Biochemist: The target is a ribonuclease P protein component from an unclassified Bacillota bacterium: MKKYETIKEHKKFDYIIHKCPYKKSNSFIIYNKESDFNYPRFGIAVSKKLGNAVTRNRAKRVVRELIHNNKKLFKNNKDYIIIIKKGLLDLSYKELTDELIKTLR

The starting binder is a nanobody, numbered sequentially rather than by an antibody scheme: QVQLVESGGGLVQAGGSLRLSCAASGSTVIQSEMGWYRQAPGKQRELVATIYPFGTIEYADSVKGRFTISRDNAKNTVYLQMNSLKPEDTAVYYCRHRELLSDDMGDYWGQGTQVTVSS

Predicted complex (target, then binder):
């Protein structure tokens, strides 16, 4: 993901998570919000309850790769916040891809 | 199971100060929405102050500049420092915990602590 496609502001995370619609699966909670950008933007968060720092960083890395390889599933003019759930740790990359497609449908 | 225990309420004269505490068990105050609400007799429960999961803080207009919400992660406790108290601050004060980063998306309330401000 390029820097301009990344949401890092805590205020945006808090707003989107609190005010915007979401879809969820065993591995993801995916919030979305309309935006003025003609490309999708992404914020990734993981609860400290999911595991230690090594585990959390690995999970974030998996999701970044998942987004990169499946960019076409995400719409322009949308901001996405993706919350990683513990169920992600139990799935292969292929299984996660299939789950992502189903969740965004 | 999340349990929330409020303390620190009582009777205080107008202009005085109180510090409310909300001790949480069964979940962490870190990355949770933690808030204080109040309900006066015959009125609906209203937001006083909230800390959101990523650190954004919101206050009701009626308490801005007088009340401060904070959390102590080591004690798993959230505080409400209440300064320059007015009779209209008289209410039962409730702690709220919302879990927004997990499957349950739980929403929990404490039993409340009475604050009475006399003139």
């Amino acid at each position: 993901m390029k820097k301009y496609e990344t949401i890092k502001e805590h205020k945006k995370f808090d707003y989107i998570i609190h005010k915007c619609p979401y879809k969820k699966s065993n591995s993801f909670i995916i919030y979305n919000k309309e935006s003025d950008f003609n490309y999708p933007r992404f914020g990734i968060a993981v609860s400290k309850k999911l595991g230690n720092a090594v585990t959390r960083n690995r999970a974030k890395r998996v999701v970044r790769e998942l987004i990169h390889n499946n960019k076409k599933l995400f719409k322009n003019n949308k901001d996405y916040i993706i919350i990683i759930k513990k169920g992600l740790l139990d799935l292969s990359y292929k299984e996660l891809t299939d789950e992502l497609i189903k969740t965004l449908r | 199971q999340v349990q929330l225990v409020e303390s620190g309420g009582g009777l205080v004269q107008a202009g005085g100060s109180l510090r409310l505490s909300c001790a949480a068990s069964g979940s962490t105050v870190i990355q949770s929405e933690m808030g204080w609400y109040r309900q006066a007799p015959g009125k609906q429960r209203e937001l006083v102050a909230t800390i959101y999961p990523f650190g954004t803080i919101e206050y009701a207009d009626s308490v801005k500049g007088r009340f401060t919400i904070s959390r102590d992660n080591a004690k798993n406790t959230v505080y409400l420092q209440m300064n320059s108290l007015k009779p209209e601050d008289t209410a039962v004060y409730y702690c709220r915990h919302r879990e927004l980063l997990s499957d349950d998306m739980g929403d929990y309330w404490g039993q409340g602590t009475q604050v009475t401000v006399s003139s």

Where do they meet?

Structural biologist: The target offers a helix bearing His10, Phe13, Asp14, Ile17 and His18, strands bearing Tyr22, Ile29, Tyr31, Ala45 and Ile83, and nearby lysines at 24, 48, 49 and 85. All structures and binding outcomes here are computed, not measured.

Biochemist: The first step puts arginine in place of Glu33, glutamine in place of Phe54 and phenylalanine in place of Gly55. Glu33 hydrogen-bonds to target His18, Phe54 nestles against the helix and Ala45, and Gly55's backbone bonds to target Asp14. Can I order this without risking binding?

Structural biologist: No, predicted binding falls sharply, and no reliable pose emerges. Losing the aromatic ring or crowding the glycine's position could each be responsible.

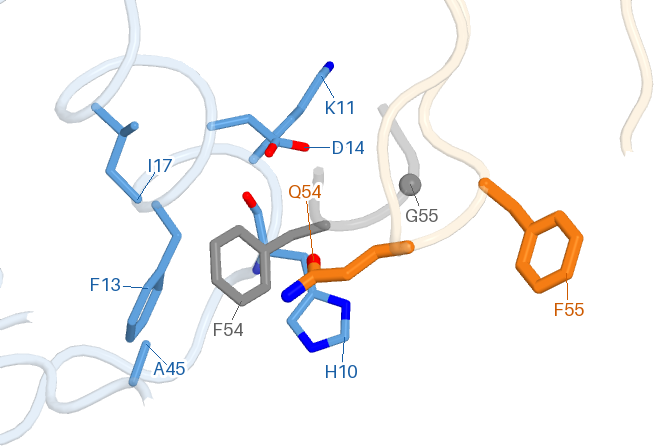
Glutamine in place of Phe54 and phenylalanine in place of Gly55, overlaid on the parent's pose, with old side chains gray, new ones orange and target residues, including Phe13, Asp14 and Ile17, blue. Here and below, any dashes link polar atoms that lie close in one sampled model; the text counts only contacts that most of the models share.

Biochemist: Gln31 bonds to the backbone of target Lys48, and Glu99 forms a salt bridge with target Lys49. Are glycine in place of Gln31 and aspartate in place of Glu99 tolerated?

Structural biologist: No, predicted affinity drops. Aspartate keeps the bridge, but glycine makes no lasting contact, and binder Ser27 loses its bond to Lys49. A looser hold by CDR1 may contribute.

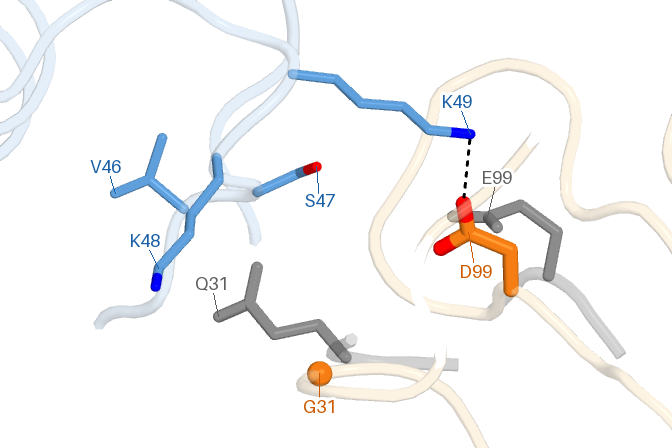
Glycine in place of Gln31 and aspartate in place of Glu99, beside target Lys48 and Lys49.

Biochemist: Ile30 only grazes target Lys48. Does aspartate in place of Ile30, with tyrosine in place of Glu33, the partner of target His18, improve binding?

Structural biologist: Yes, in the model, and this becomes the parent sequence. Asp30 forms a salt bridge with Lys48, and Tyr33 rests against His18. Binder Arg98 gains a bond to His18, and Leu100's backbone one to target Tyr31. Charge pairing and ring packing could both help.

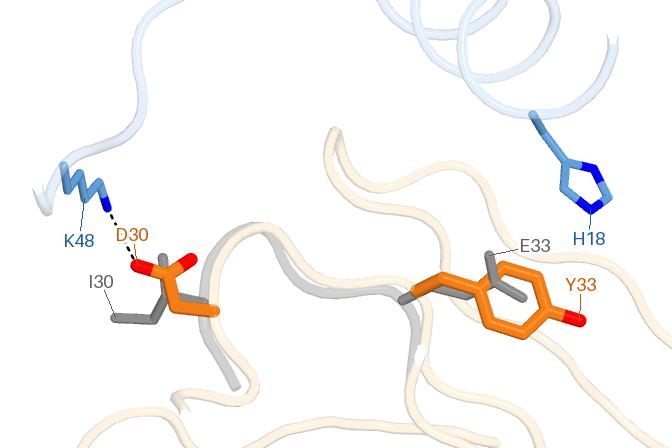
Aspartate in place of Ile30 and tyrosine in place of Glu33, with target Lys48 and His18.

Biochemist: Tyr33 lies on target His18, Thr56 bonds to Asp14, and Leu100 touches Ile17, His18 and Tyr31. Can I safely order leucine in place of Tyr33, asparagine in place of Thr56 and phenylalanine in place of Leu100?

Structural biologist: No, binding is expected to plummet. The model finds no dependable pose, perhaps because three contacts with the helix change at once.

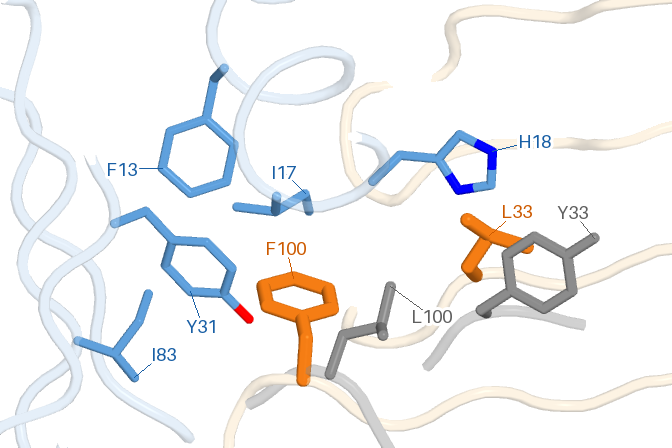
Leucine in place of Tyr33 and phenylalanine in place of Leu100, near target Ile17, His18 and Tyr31.

Biochemist: Pro53 and Leu100 both lean on target Ile17. Are lysine in place of Pro53 and methionine in place of Leu100 tolerated?

Structural biologist: No, predicted affinity is far lower, and the placement is uncertain. Proline may brace CDR2, and lysine would bring charge beside a hydrophobic residue, though methionine could share the blame.

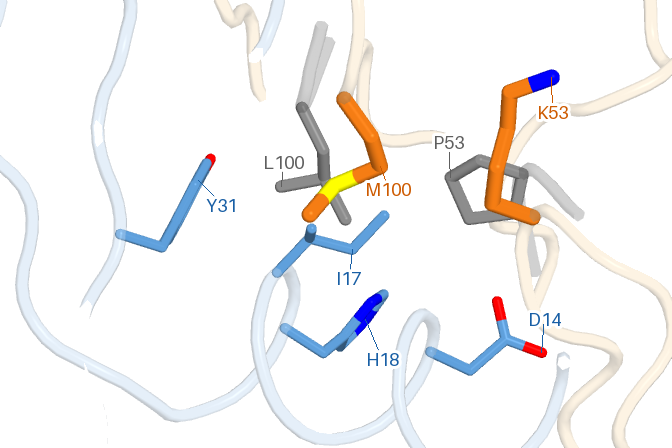
Lysine in place of Pro53 and methionine in place of Leu100, near target Asp14 and Ile17.

Biochemist: Leu100 still meets target Ile17, His18 and Tyr31, while Leu101 touches Ile83. Do proline in place of Leu100 and phenylalanine in place of Leu101 improve binding?

Structural biologist: Yes, the prediction improves, and both join the parent sequence. Pro100 makes little contact, but Phe101 spans target Ile17, Ile29, Tyr31 and Ile83. Binder Gln31 gains a bond to Val46's backbone and Tyr33 one to His18, while those from Ser27 and Arg98 disappear. The ring plausibly fills this hydrophobic patch better, perhaps positioned by proline.

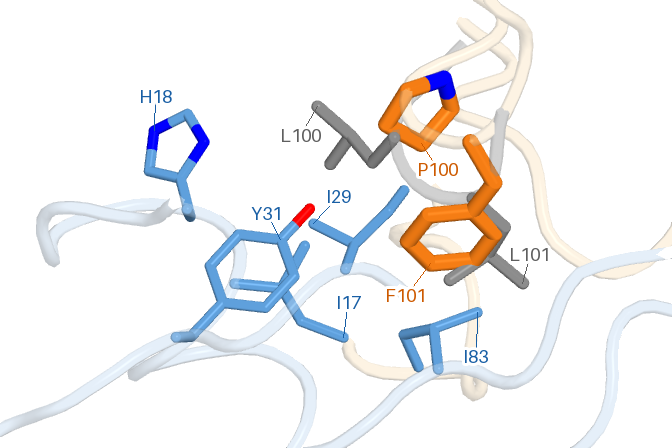
Proline in place of Leu100 and phenylalanine in place of Leu101, with target Ile17, Ile29, Tyr31 and Ile83.

Biochemist: Met105 now just brushes target Tyr22 and Lys24, and Gly106 has no regular partner. Can I safely order proline in place of each?

Structural biologist: No, predicted binding drops. Neither proline holds the target, and Phe101 and Phe54 lose contact with target Ile29 and Ile83, respectively. Consecutive prolines may distort CDR3.

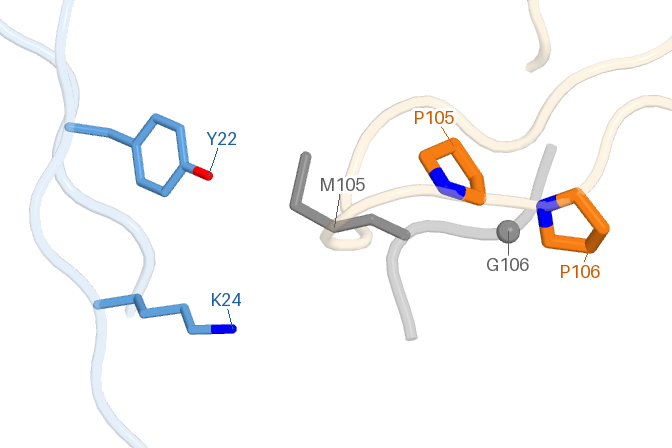
Prolines in place of Met105 and Gly106, near target Tyr22 and Lys24.

Biochemist: Is aspartate in place of Glu99, the partner of target Lys49, tolerated with proline in place of the lightly engaged Met105?

Structural biologist: No, computed affinity falls steeply. The bridge survives and Pro105 skims target Tyr22 and Lys24, but Tyr33's bond to His18 and Phe54's contact with Ile83 go. The interface may shift subtly.

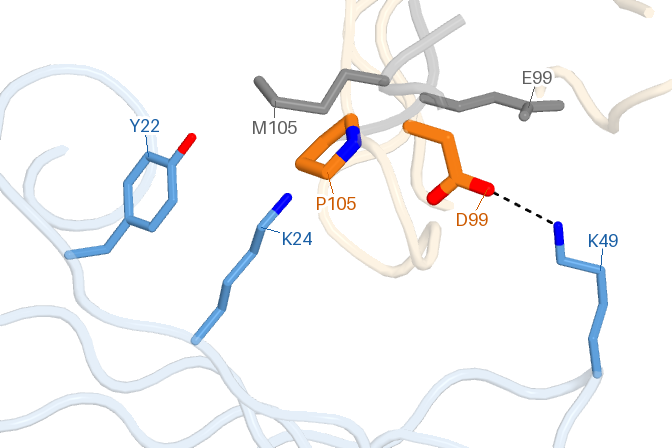
Aspartate in place of Glu99 and proline in place of Met105, with target Tyr22, Lys24 and Lys49.

Biochemist: Thr28 and Glu58 have no steady contacts. Do serine in place of Thr28, aspartate in place of Glu58 and aspartate in place of Glu99, opposite target Lys49, improve binding?

Structural biologist: No, predicted binding is much worse. The bridge remains and the other two stay unengaged. Phe101 picks up target Ala45, Val46 and Ser47, while Gln31 and Tyr33 lose their bonds to Val46 and His18, suggesting an unfavorable rearrangement.

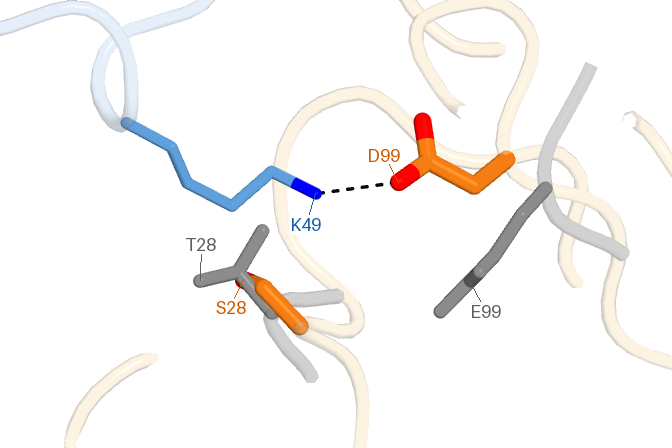
Serine in place of Thr28 and aspartate in place of Glu99, with target Lys49.

Biochemist: Ile57 also lacks a steady partner. Can I safely order threonine in place of Ile57, with aspartate in place of the bridging Glu99?

Structural biologist: No, expect a large drop. Thr57 is unengaged, the bridge holds, and Gln31 merely slips off target Ser47. The contacts don't explain it.

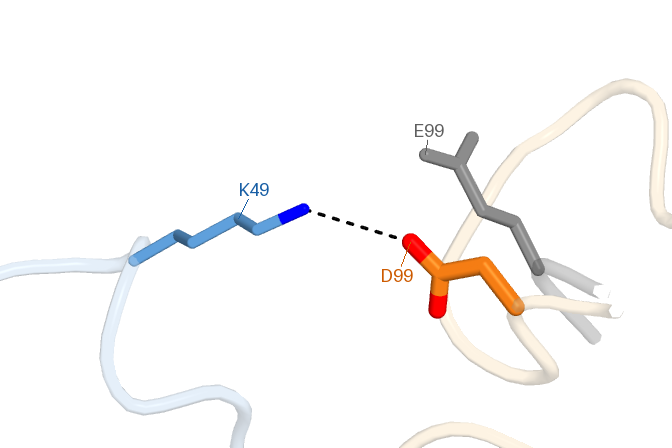
Aspartate in place of Glu99, beside target Lys49.

Biochemist: Is serine in place of the unengaged Thr28 tolerated with just aspartate in place of Glu99, facing target Lys49?

Structural biologist: No, predicted affinity is again far lower despite an intact bridge. Tyr33 bonds instead to the backbone of target Ile17 and His18, and Gln31 releases Val46, so CDR1 may sit less well.

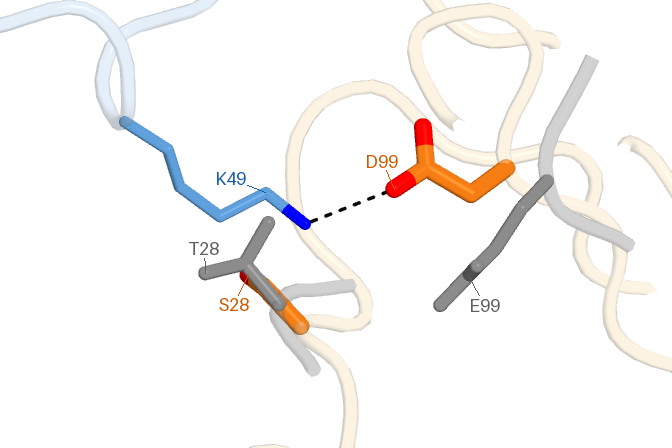
Serine in place of Thr28 and aspartate in place of Glu99, shown with target Lys49.

Biochemist: Do threonine in place of Ile57 and proline in place of Met105, both with little or no contact, improve binding?

Structural biologist: No, the prediction is roughly neutral, so the parent sequence stays. Neither new residue engages the target. Met105 looks dispensable here, which casts suspicion on Pro106 in the earlier proline pair.

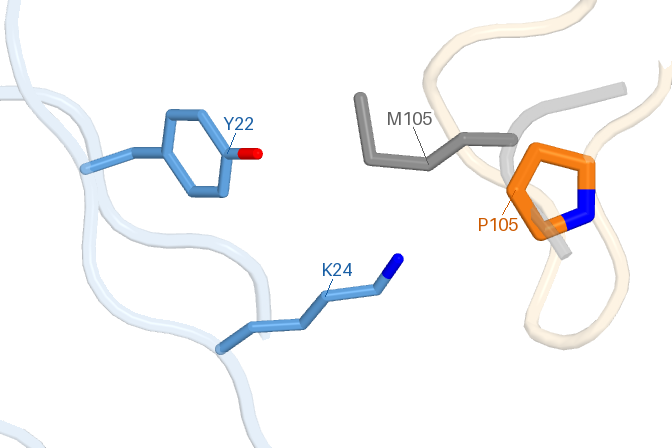
Proline in place of Met105, near target Tyr22 and Lys24.

Biochemist: Pro53 now grazes target Asp14, and Ser102 grazes Lys24 and Lys49. Can I safely order arginine in place of Pro53 and proline in place of Ser102?

Structural biologist: No, predicted binding drops sharply, with no trustworthy pose. Either change could reshape a loop right beside a packed phenylalanine.

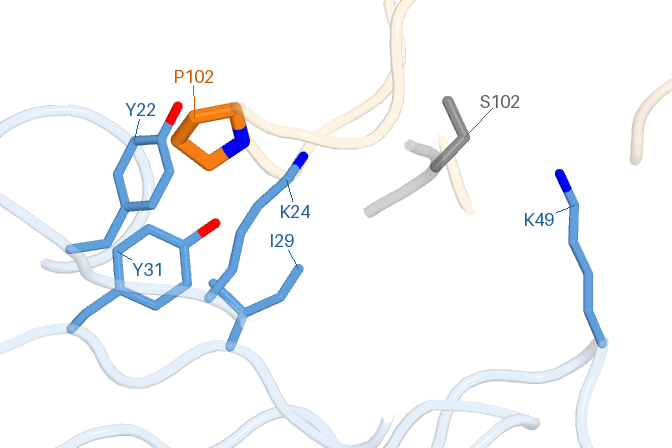
Proline in place of Ser102, overlaid on the parent's pose near target Lys24 and Lys49.

Biochemist: Are threonine in place of Ile57 and aspartate in place of Glu58, both unengaged, tolerated with aspartate in place of Glu99, which pairs with target Lys49?

Structural biologist: Yes, predicted affinity even improves, and all three enter the parent sequence. Asp99 keeps the bridge, the others stay unengaged, and contacts with target Ser47 and Ile83 are lost from Gln31 and Phe54. Without Asp58 this combination fares far worse, yet Asp58 doesn't rescue the Ser28 variant. Its benefit seems to depend on context, and the contacts don't explain it.

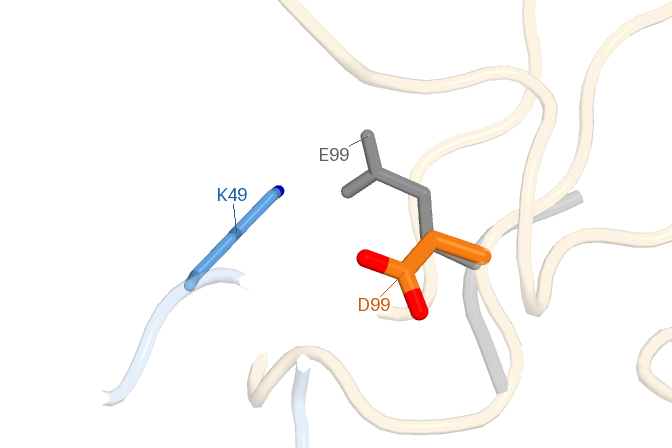
Aspartate in place of Glu99, with target Lys49.

Biochemist: Tyr33 bonds to and packs against target His18, and Pro53 skims Asp14. Do glutamate in place of Tyr33 and valine in place of Pro53 improve binding?

Structural biologist: No, modelled binding worsens. Glu33 keeps both His18 interactions and Val53's backbone bonds to Asp14, but Phe101 leaves target Ile17, Ile29 and Tyr31. That lost packing probably outweighs the gain.

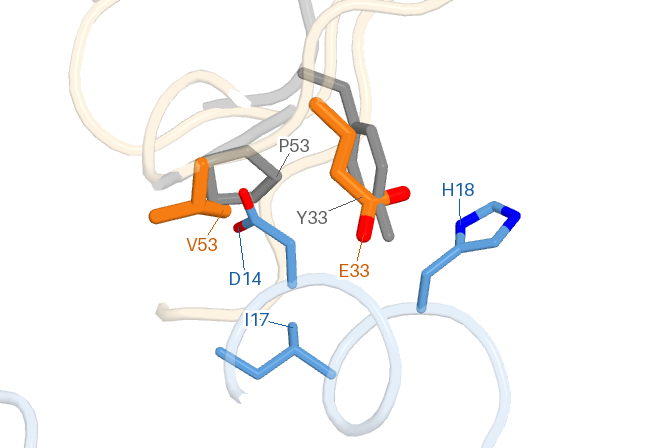
Glutamate in place of Tyr33 and valine in place of Pro53, with target Asp14, Ile17 and His18.

Biochemist: Asp103 forms a salt bridge with target Lys85. Can I safely order asparagine in place of Asp103, with threonine in place of Pro53, beside target Asp14?

Structural biologist: No, predicted binding is far weaker. Asn103 hydrogen-bonds to target Lys85 and Lys24, and Thr53's backbone to Asp14, but the charge pair is gone and Phe101 leaves Ile17. Either loss may matter.

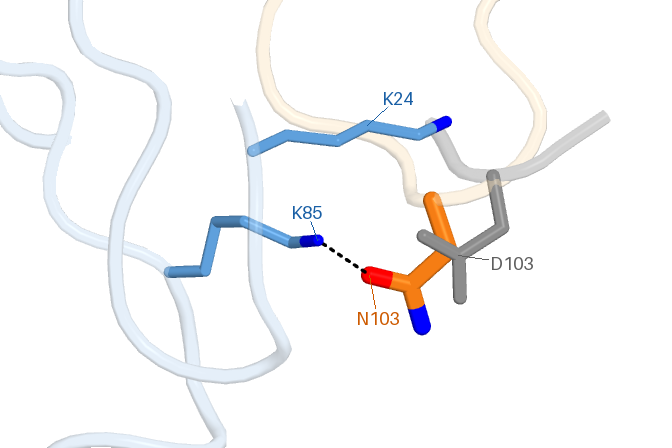
Asparagine in place of Asp103, with target Lys24 and Lys85.

Biochemist: Phe54 packs against target His10, Phe13, Ile17 and Ala45, and it bonds to Asp14, as do Gly55 and Thr56. Are leucine in place of Phe54, alanine in place of Gly55 and asparagine in place of Thr56 tolerated?

Structural biologist: No, computed affinity plunges, and no convincing pose remains. This turn probably needs a precise shape to surround Asp14, though no single change can be blamed.

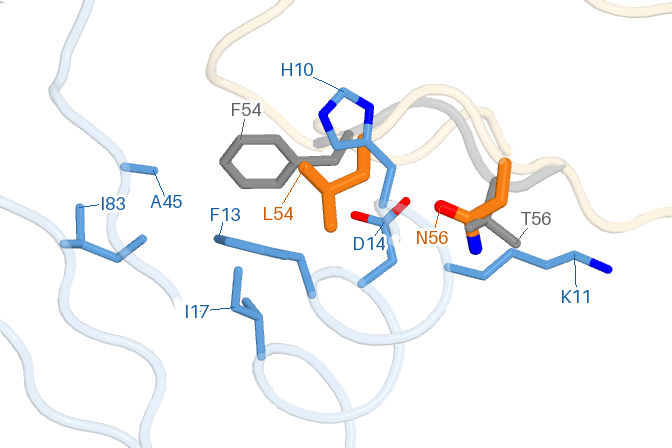
Leucine in place of Phe54 and asparagine in place of Thr56, overlaid on the parent's pose near target His10, Phe13 and Asp14.

Biochemist: Which design is best overall?

Structural biologist: The one carrying Asp30, Tyr33, Thr57, Asp58, Asp99, Pro100 and Phe101, predicted to bind far better than the start, with a confidently modelled interface: QVQLVESGGGLVQAGGSLRLSCAASGSTVDQSYMGWYRQAPGKQRELVATIYPFGTTDYADSVKGRFTISRDNAKNTVYLQMNSLKPEDTAVYYCRHRDPFSDDMGDYWGQGTQVTVSS

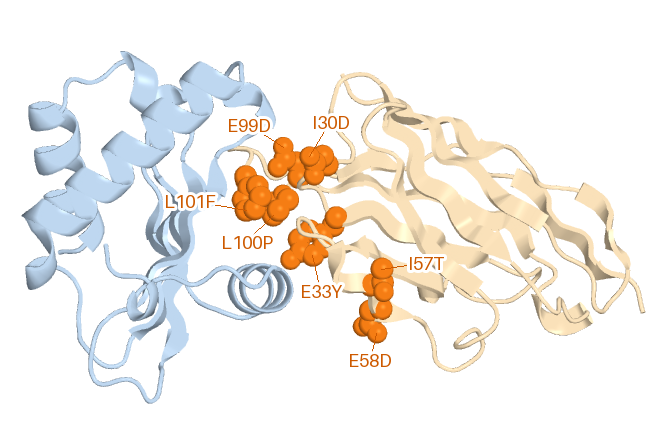
The final complex, with the target pale blue, the binder pale orange and side chains that differ from the start as orange spheres.

Biochemist: So what does this target want from a binder?

Structural biologist: The predictions favor aromatic anchors flanked by acids. Binder Phe54 packs against target His10, Phe13, Ile17 and Ala45, and Phe101 covers Ile17, Ile29, Tyr31 and Ile83. Tyr33 and Tyr52 meet target His18, while the backbone of binder residues 54 to 56 and Thr56's hydroxyl hold Asp14. Binder Asp30, Asp99 and Asp103 pair with target Lys48, Lys49 and Lys85, and Gln31 bonds to the backbone of Val46 and Lys48.

They disfavor replacing Pro53 through Thr56, neutralizing Asp103, or putting proline at 102 or 106, although these changes always come with others. Aspartate at 99 fares well only alongside both Thr57 and Asp58, so even conservative changes are best judged in combination.